The starting design is an antibody Fv set against a largely helical face of acyl carrier protein from Pseudomonas. All structures and outcomes here are in silico predictions, with binding estimated by a model rather than measured.

Target: MRSRLYIAFQLQWILASFLEQSLHRIQPNVTLDELGADSFDVVELQAIVEETFSISIPRQIRTYTTFADLVELVCSLLPPR

Starting design: VH: QVQLQQSGADLVRPGASVKLSCTASGFKSTISFIHWVKQRPEQGLEWIGRILPFIGLAKYAPKFQDKATLTADTSSNTAYLQLSSLTSEDTAVYYCGRSTKGSSWGQGTTLTVSS VL: DIVMTQSQKLMSTSVGDRVSITCKASQIIYNRLAWYQQKPGQSPKPLIYLASTRYTGVPDRFTGSGSGTDFTLTINNVQSDDLADYFCLQIVSTPQTFGAGTKLELK

Structure prediction before any mutation:
């Protein structure tokens, strides 16, 4: 089982790299659009996350999705150990 | 400002294999998909597949599953499209593209398969 | 696979005209549609994403509309530089699929 902290770190790195932001900008309450993502970016970001974690996200993530929301979503879709 | 530079035109015989390249210049985001698209003369565009170079995992359209192999070398920022068992149906222009803000496409590589 | 249908293969127009190019998806794709322009000998150039949002640098005379299955690219005040092929693309599912294209030519 990957820990929640490890998943959060991986997601933080993905967001920072994809959206060209400093890691420190990726705080729990920040929304994807506050990080510079538009609606097109969130479609590609969702696909990147799905392939990175080998998961299928059942609903489209939104520009107003927060970093914390994304961590919780990915954690909920990963199998327990 | 990522720019994609593709390998030059190639003329090959039927039955051979070819490896086309797509090199990113500029410094940004190794965490984007690289997509490959085929365009035949007077035909539409066909999506071949995509690769996420950081992980090396590729996804293909079903019709290209046994024709195309996508790979990447992150140390050289280069993605590759290998086409096998070439026939005249593989004669086309091949594009690579990144899906980022400001979406960019390479200039295309013309492949001619001729006896 | 989602089939994208551009029923108009060729459209003749004059400079200054308003033209509308249609694209229909075989199933709901929401607003996950892009429009591309391609001139002879060139790679495709992005125009519109998410059905209606222009890429940076695309003139205001290009507008996109529609959602669900029926989409339209409208070119107001057509310029000679707009004579090209126009393609729609759905990005909601893999394989991503293009329309067959609409060629815009000068009458």
């Amino acid at each position: 089982m990957r820990s929640r902290l490890y998943i959060a770190f991986q997601l933080q790195w993905i967001l920072a790299s994809f959206l060209e932001q400093s890691l420190h900008r990726i705080q729990p309450n920040v929304t994807l659009d506050e990080l510079g993502a538009d609606s097109f970016d969130v479609v590609e970001l969702q696909a990147i996350v799905e392939e990175t974690f080998s998961i299928s996200i059942p609903r489209q993530i939104r520009t107003y999705t927060t970093f914390a929301d994304l961590v919780e979503l990915v954690c909920s879709l990963l199998p327990p150990r | 400002q990522v720019q994609l530079q593709q390998s030059g035109a190639d003329l090959v015989r039927p039955g051979a294999s070819v490896k086309l390249s797509c090199t990113a210049s500029g410094f940004k985001s190794t965490i984007s998909f690289i997509h490959w698209v085929k365009q035949r003369p007077e035909q539409g565009l066909e999506w071949i597949g995509r690769i996420l170079p950081f992980i090396g995992l590729a996804k293909y359209a079903p019709k290209f599953q046994d024709k195309a192999t996508l790979t990447a070398d992150t140390s050289s920022n280069t993605a590759y499209l290998q086409l096998s068992s070439l026939t005249s149906e593989d004669t086309a222009v091949y594009y690579c593209g990144r899906s980022t803000k400001g979406s960019s496409w390479g200039q295309g590589t013309t492949l001619t398969v001729s006896s | 696979d989602i089939v994208m249908t551009q029923s108009q293969k060729l459209m003749s127009t004059s400079v200054g005209d308003r033209v509308s190019i249609t694209c229909k998806a075989s199933q709901i794709i929401y607003n996950r549609l892009a429009w591309y322009q391609q001139k002879p000998g060139q790679s495709p150039k992005p125009l519109i994403y998410l059905a209606s949002t222009r890429y940076t640098g695309v003139p205001d005379r290009f507008t996109g509309s529609g959602s669900g299955t029926d989409f339209t690219l409208t070119i107001n005040n057509v310029q000679s530089d707009d004579l090209a092929d126009y393609f729609c693309l759905q990005i909601v599912s893999t394989p991503q699929t293009f329309g067959a294209g609409t060629k815009l030519e000068l009458k």

Each chain is numbered sequentially, and antibody residues are labelled heavy or light. Heavy Ile31, Leu52 and Phe54 cover a mostly hydrophobic patch around target Trp13, Ile14, Phe18 and Ile48, while heavy Phe33 lies across target Glu44, Ala47, Ile48 and Glu51. Heavy Arg50 and Lys101 form salt bridges with target Glu51 and Asp41, respectively. Light Tyr49, Leu50 and Ile91 gather around target Phe40. Each candidate is built on and compared with the best design so far, the template.

## Candidate 1: heavy 31 and 100, light 91

Heavy Ile31→Thr, heavy Thr100→Gly and light Ile91→Val together leave predicted binding essentially unchanged. Of target Trp13, Ile14, Ser17 and Phe18, the smaller, more polar heavy Thr31 retains only Ser17. Light Val91 loses target Phe40, and heavy 100 remains marginal. The lost contacts do not explain the even result, and the template stays.

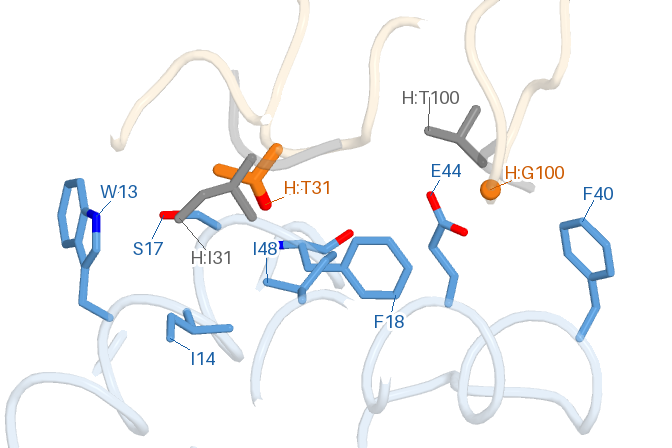
Heavy Ile31→Thr and Thr100→Gly near target Trp13, Ser17, Phe40 and Glu44, with old side chains gray, new ones orange and target residues blue. Each close-up shows one of several predicted models, with close polar atoms joined by dashes; the description keeps to bonds found in a majority of the models.

## Candidate 2: heavy 31

With heavy Ile31→Val, predicted affinity rises. Valine keeps target Trp13, Ser17 and Phe18 but gives up Ile14, which heavy Phe54 takes over. Heavy Phe27 gains target Glu20, while heavy Ile55 loses target Thr52. A shorter side chain that is still nonpolar may let the loops settle more closely on this patch. Heavy Val31 enters the template.

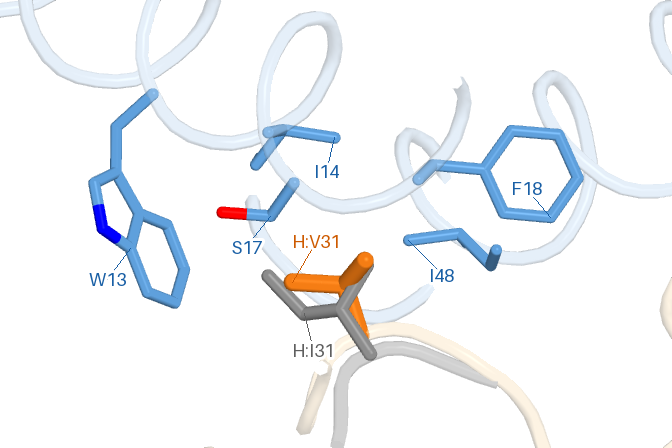
Heavy Ile31→Val with target Trp13, Ile14, Ser17 and Phe18.

## Candidate 3: heavy 54 and 99

Heavy Phe54→Tyr with heavy Ser99→Ile outperforms the template in silico. Heavy Tyr54 relinquishes target Ile14 and Ile48 but stays against Trp13 and adds a hydrogen bond to Thr52. Heavy Ile99 loses serine's hydrogen bond to target Glu44, which now bonds to the backbone of heavy Phe33, and heavy Val31 reaches target Ile48. Tyrosine plausibly suits a spot with both aromatic and polar neighbors, though the two effects cannot be separated. Both mutations are kept.

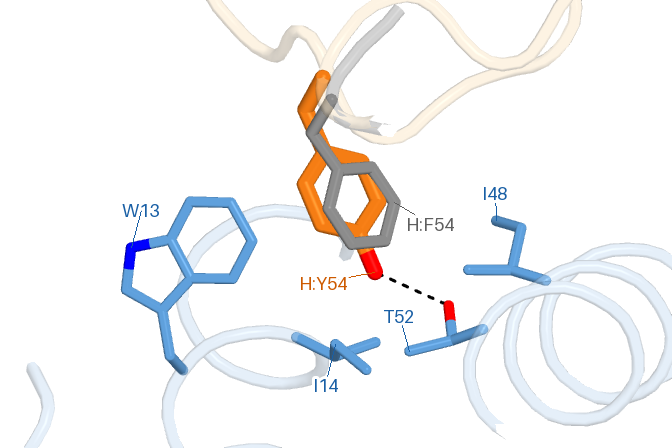
Heavy Phe54→Tyr with target Trp13, Ile14, Ile48 and Thr52.

## Candidate 4: heavy 33 and 101

The pairing of heavy Phe33→Met and heavy Lys101→Phe is computed to be unfavorable. Methionine loses both the packing and the backbone bond with target Glu44. Heavy Phe101 touches target Val43 but forfeits lysine's salt bridges, which in the template reach target Asp38 and Asp41. A new bridge from heavy Arg98 to target Glu44 apparently does not compensate. Removing a positive charge beside two carboxylates is a likely cost, although either mutation could be responsible. Neither is kept.

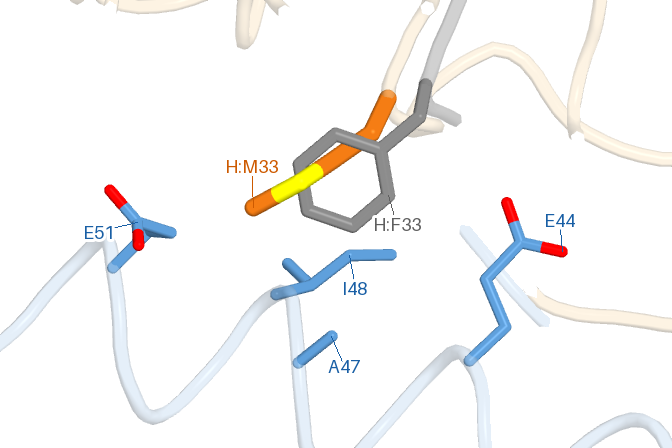
Heavy Phe33→Met with target Glu44, Ala47, Ile48 and Glu51.

## Candidate 5: light 91

Light Ile91→Val on its own makes no appreciable difference to predicted binding. Valine falls short of target Phe40 and only brushes Val43, suggesting that isoleucine's contact contributes little. The template stands.

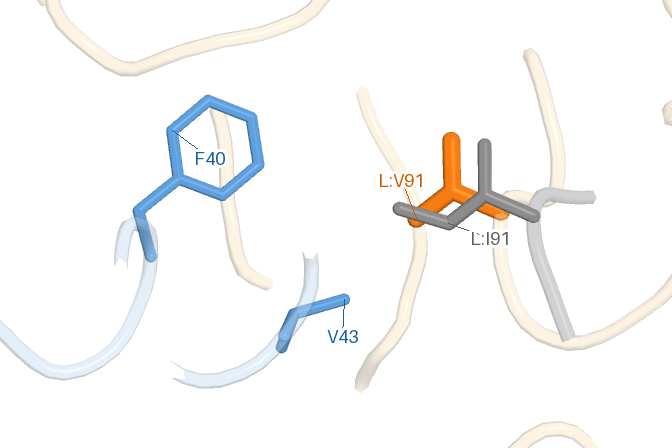
Light Ile91→Val with target Phe40 and Val43.

## Candidate 6: light 50

After light Leu50→Val, predicted affinity holds steady. Both residues rest against target Ser39 and Phe40, so the smaller hydrophobic group seems sufficient. Leucine remains in the template.

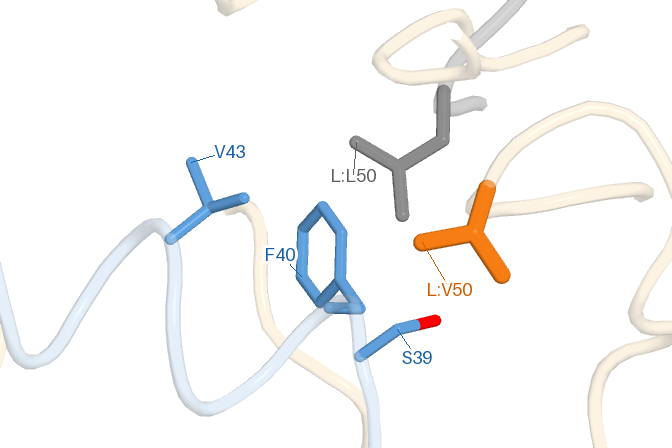
Light Leu50→Val with target Ser39, Phe40 and Val43.

## Candidate 7: heavy 32

Heavy Ser32→Tyr improves predicted binding. Serine's hydrogen bond to target Glu44 disappears, and tyrosine only grazes Glu44 and Ile48, so direct contacts do not account for the gain. The ring might support the loop between heavy Val31 and Phe33, but that is conjecture. Heavy Tyr32 joins the template.

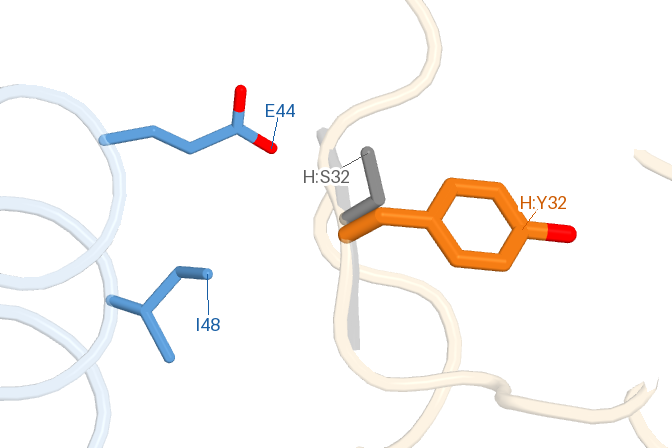
Heavy Ser32→Tyr with target Glu44 and Ile48.

## Candidate 8: light 32

Light Arg32→Pro performs on a par with the template in silico. Arginine packs against target Val43 and hydrogen-bonds to Gln60, whereas proline makes no lasting contact. These interactions appear dispensable, and the template is unaltered.

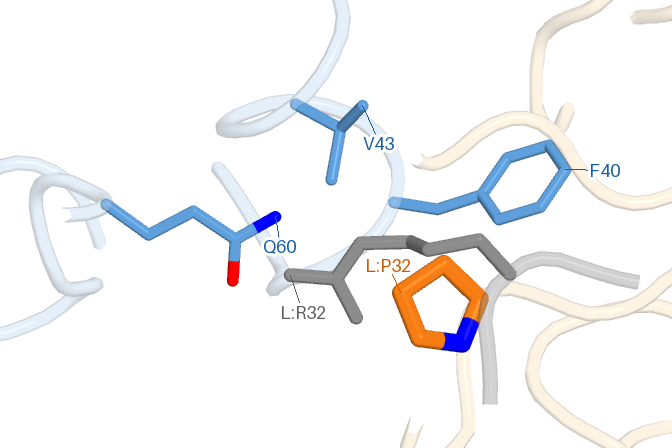
Light Arg32→Pro with target Phe40, Val43 and Gln60.

## Candidate 9: heavy 32, light 91

When heavy Tyr32→Ser is combined with light Ile91→Leu, predicted affinity falls. The restored serine does not recover its bond to target Glu44. Leucine preserves the contact with target Phe40, and heavy Val31 gains target Ile14. Candidate 7 points to the loss of tyrosine as the likelier cause, although leucine is not tested alone. Both mutations are dropped.

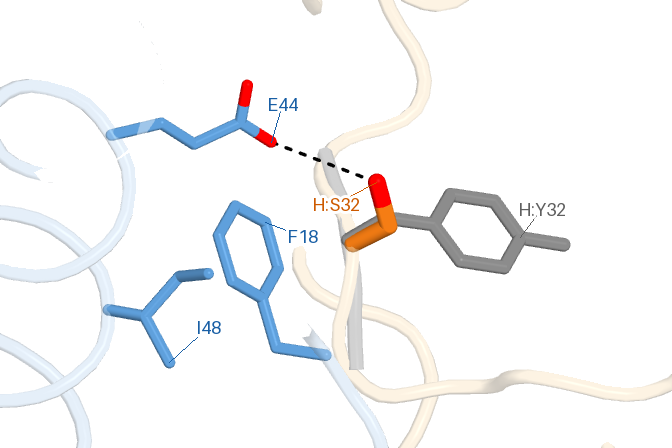
Heavy Tyr32→Ser with target Phe18, Glu44 and Ile48.

## Candidate 10: heavy 32, 33 and 54

The combination of heavy Tyr32→Phe, Phe33→Tyr and Tyr54→Trp underperforms in silico. Heavy 32 stays peripheral. Heavy Tyr33 keeps its packing and adds hydrogen bonds to target Glu51 and the backbone of Ala47 and Ile48. Heavy Trp54 gains target Ile14 but loses the bond to Thr52. Extra hydrogen bonds need not pay, since burying a hydroxyl also costs its bonds to water. No single mutation can be blamed, and none is kept.

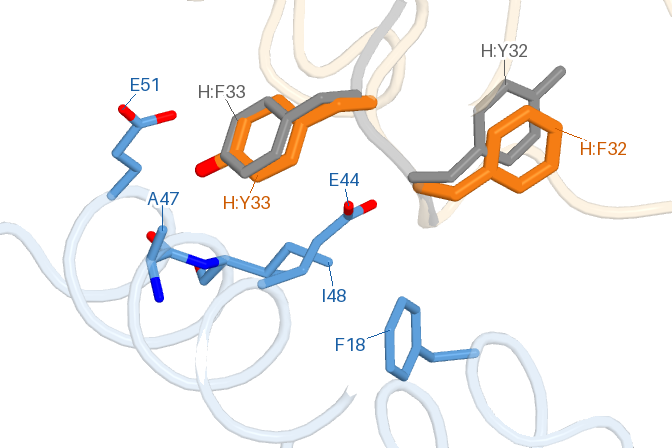
Heavy Phe33→Tyr and Tyr32→Phe with target Glu44, Ala47, Ile48 and Glu51.

## Candidate 11: heavy 50

Heavy Arg50→Lys reduces predicted binding. The salt bridge to target Glu51 dwindles to a faint contact, and heavy Phe33 no longer packs against target Glu44. Because the charge is conserved, arginine's longer reach and broad guanidinium group probably matter here. Arginine stays.

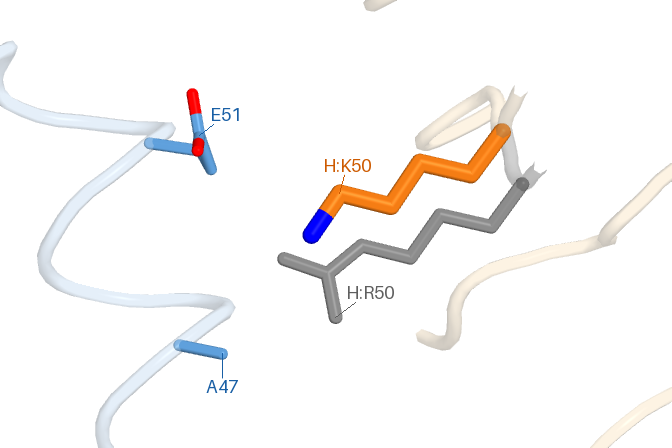
Heavy Arg50→Lys with target Ala47 and Glu51.

## Candidate 12: heavy 29 and 33

For heavy Ser29→Asp with heavy Phe33→Tyr, the computed effect is unfavorable. Aspartate loses serine's hydrogen bond to the backbone of target Ser17, although heavy Val31 gains a bond to that residue. Heavy Tyr33 repeats its added bonds from candidate 10 but loses the backbone bond to target Glu44, and heavy Lys59 stops packing against target Glu51. Either the hydroxyl or the negative charge near an acidic surface may be costly. The template is retained.

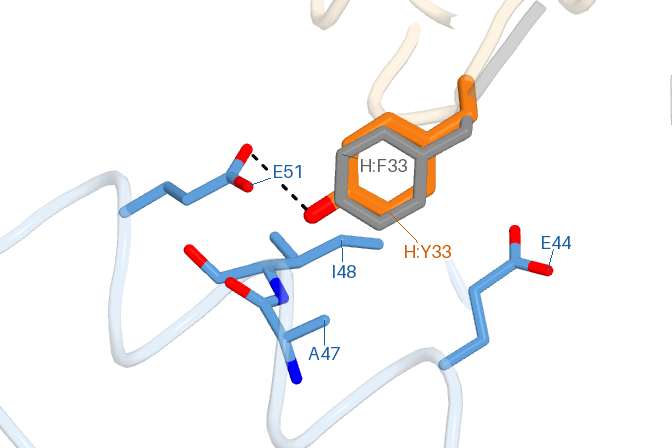
Heavy Phe33→Tyr with target Glu44, Ala47, Ile48 and Glu51.

## Candidate 13: heavy 100, 101 and 102

Heavy Thr100→Ser, Lys101→Arg and Gly102→Arg together raise predicted affinity. Heavy Arg101 maintains the salt bridges to target Asp38 and Asp41 and adds a hydrogen bond to the backbone of Gly36. Heavy Ser100 and Arg102 make only glancing contacts. Elsewhere, heavy Lys28 gains target Glu20, while heavy Phe33 loses its backbone bond to target Glu44. Arginine's multiple hydrogen-bond donors and the added positive charge may both help, but the credit is shared. All three pass into the template.

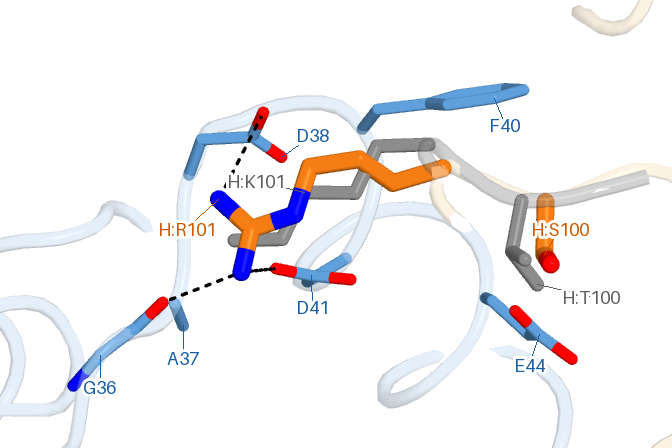
Heavy Lys101→Arg and Thr100→Ser with target Gly36, Asp38, Phe40 and Asp41.

## Candidate 14: light 96

With light Gln96→Phe, predicted binding is effectively unchanged. Neither residue holds a contact with the target. Heavy Lys59 loses its salt bridge to target Glu51, suggesting that this link is secondary. Glutamine is retained.

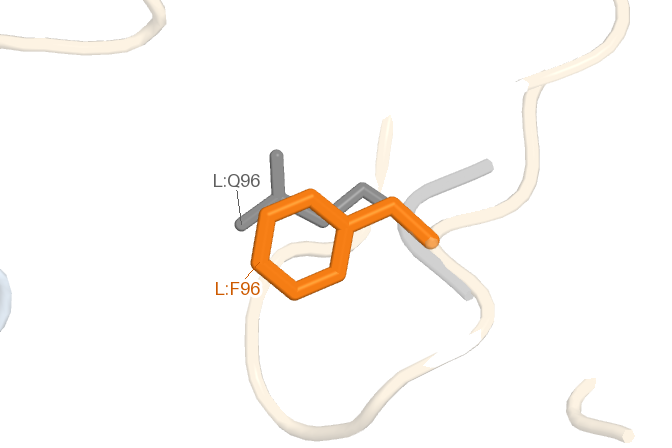
Light Gln96→Phe, with no target residue close enough to be drawn.

## Candidate 15: light 32

Light Arg32→Lys is computed to be about neutral. Both side chains lie against target Val43, and the result fits the tolerance already seen with proline. The template stays as it is.

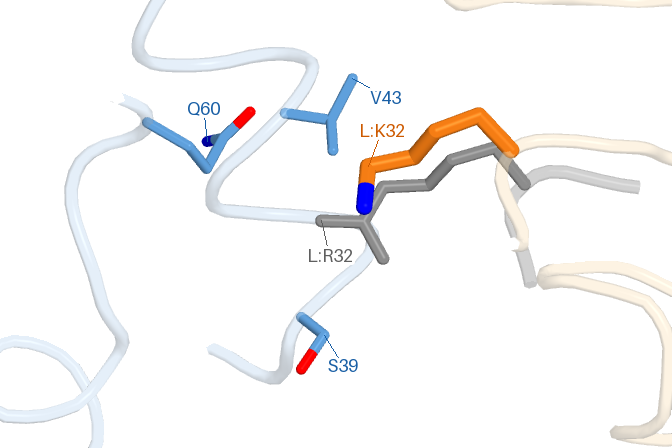
Light Arg32→Lys with target Ser39, Val43 and Gln60.

## The resulting design

Candidate 13 is the best overall, with a confidently modelled interface and predicted binding far above that of the start. It carries heavy Ile31→Val, Ser32→Tyr, Phe54→Tyr, Ser99→Ile, Thr100→Ser, Lys101→Arg and Gly102→Arg on the original light chain.

Final design: VH: QVQLQQSGADLVRPGASVKLSCTASGFKSTVYFIHWVKQRPEQGLEWIGRILPYIGLAKYAPKFQDKATLTADTSSNTAYLQLSSLTSEDTAVYYCGRISRRSSWGQGTTLTVSS VL: DIVMTQSQKLMSTSVGDRVSITCKASQIIYNRLAWYQQKPGQSPKPLIYLASTRYTGVPDRFTGSGSGTDFTLTINNVQSDDLADYFCLQIVSTPQTFGAGTKLELK

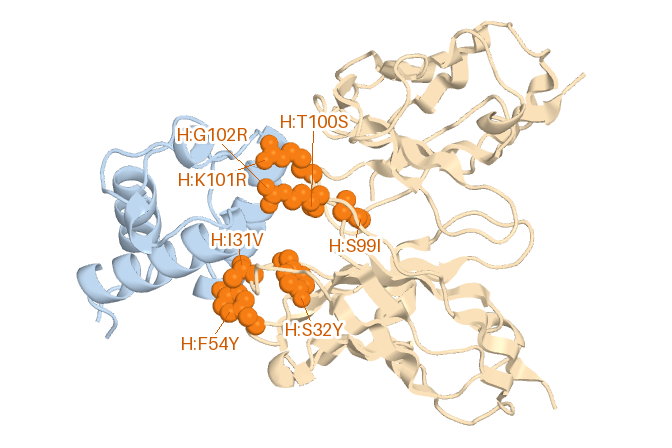
The whole complex, with the target pale blue, the antibody pale orange and side chains that differ from the start as orange spheres.

The predictions favor hydrophobic packing flanked by positive charge, chiefly from the heavy chain. They prefer compact valine at heavy 31 against target Trp13 and Phe18, tyrosine at heavy 32 despite its scant contact, and arginine at heavy 50 for target Glu51. Evidence from combined mutations also supports phenylalanine at heavy 33 over target Ala47 and Ile48, tyrosine at heavy 54 beside target Trp13 and Thr52, and arginine at heavy 101 facing target Asp38 and Asp41.

Around target Phe40, light 50 and 91 tolerate smaller hydrophobic side chains, and light 32 and 96 are indifferent to the substitutions tried. The predictions argue against lysine at heavy 50 and serine at heavy 32 and, less certainly, against methionine or tyrosine at heavy 33, aspartate at heavy 29, tryptophan at heavy 54 and loss of the positive charge at heavy 101.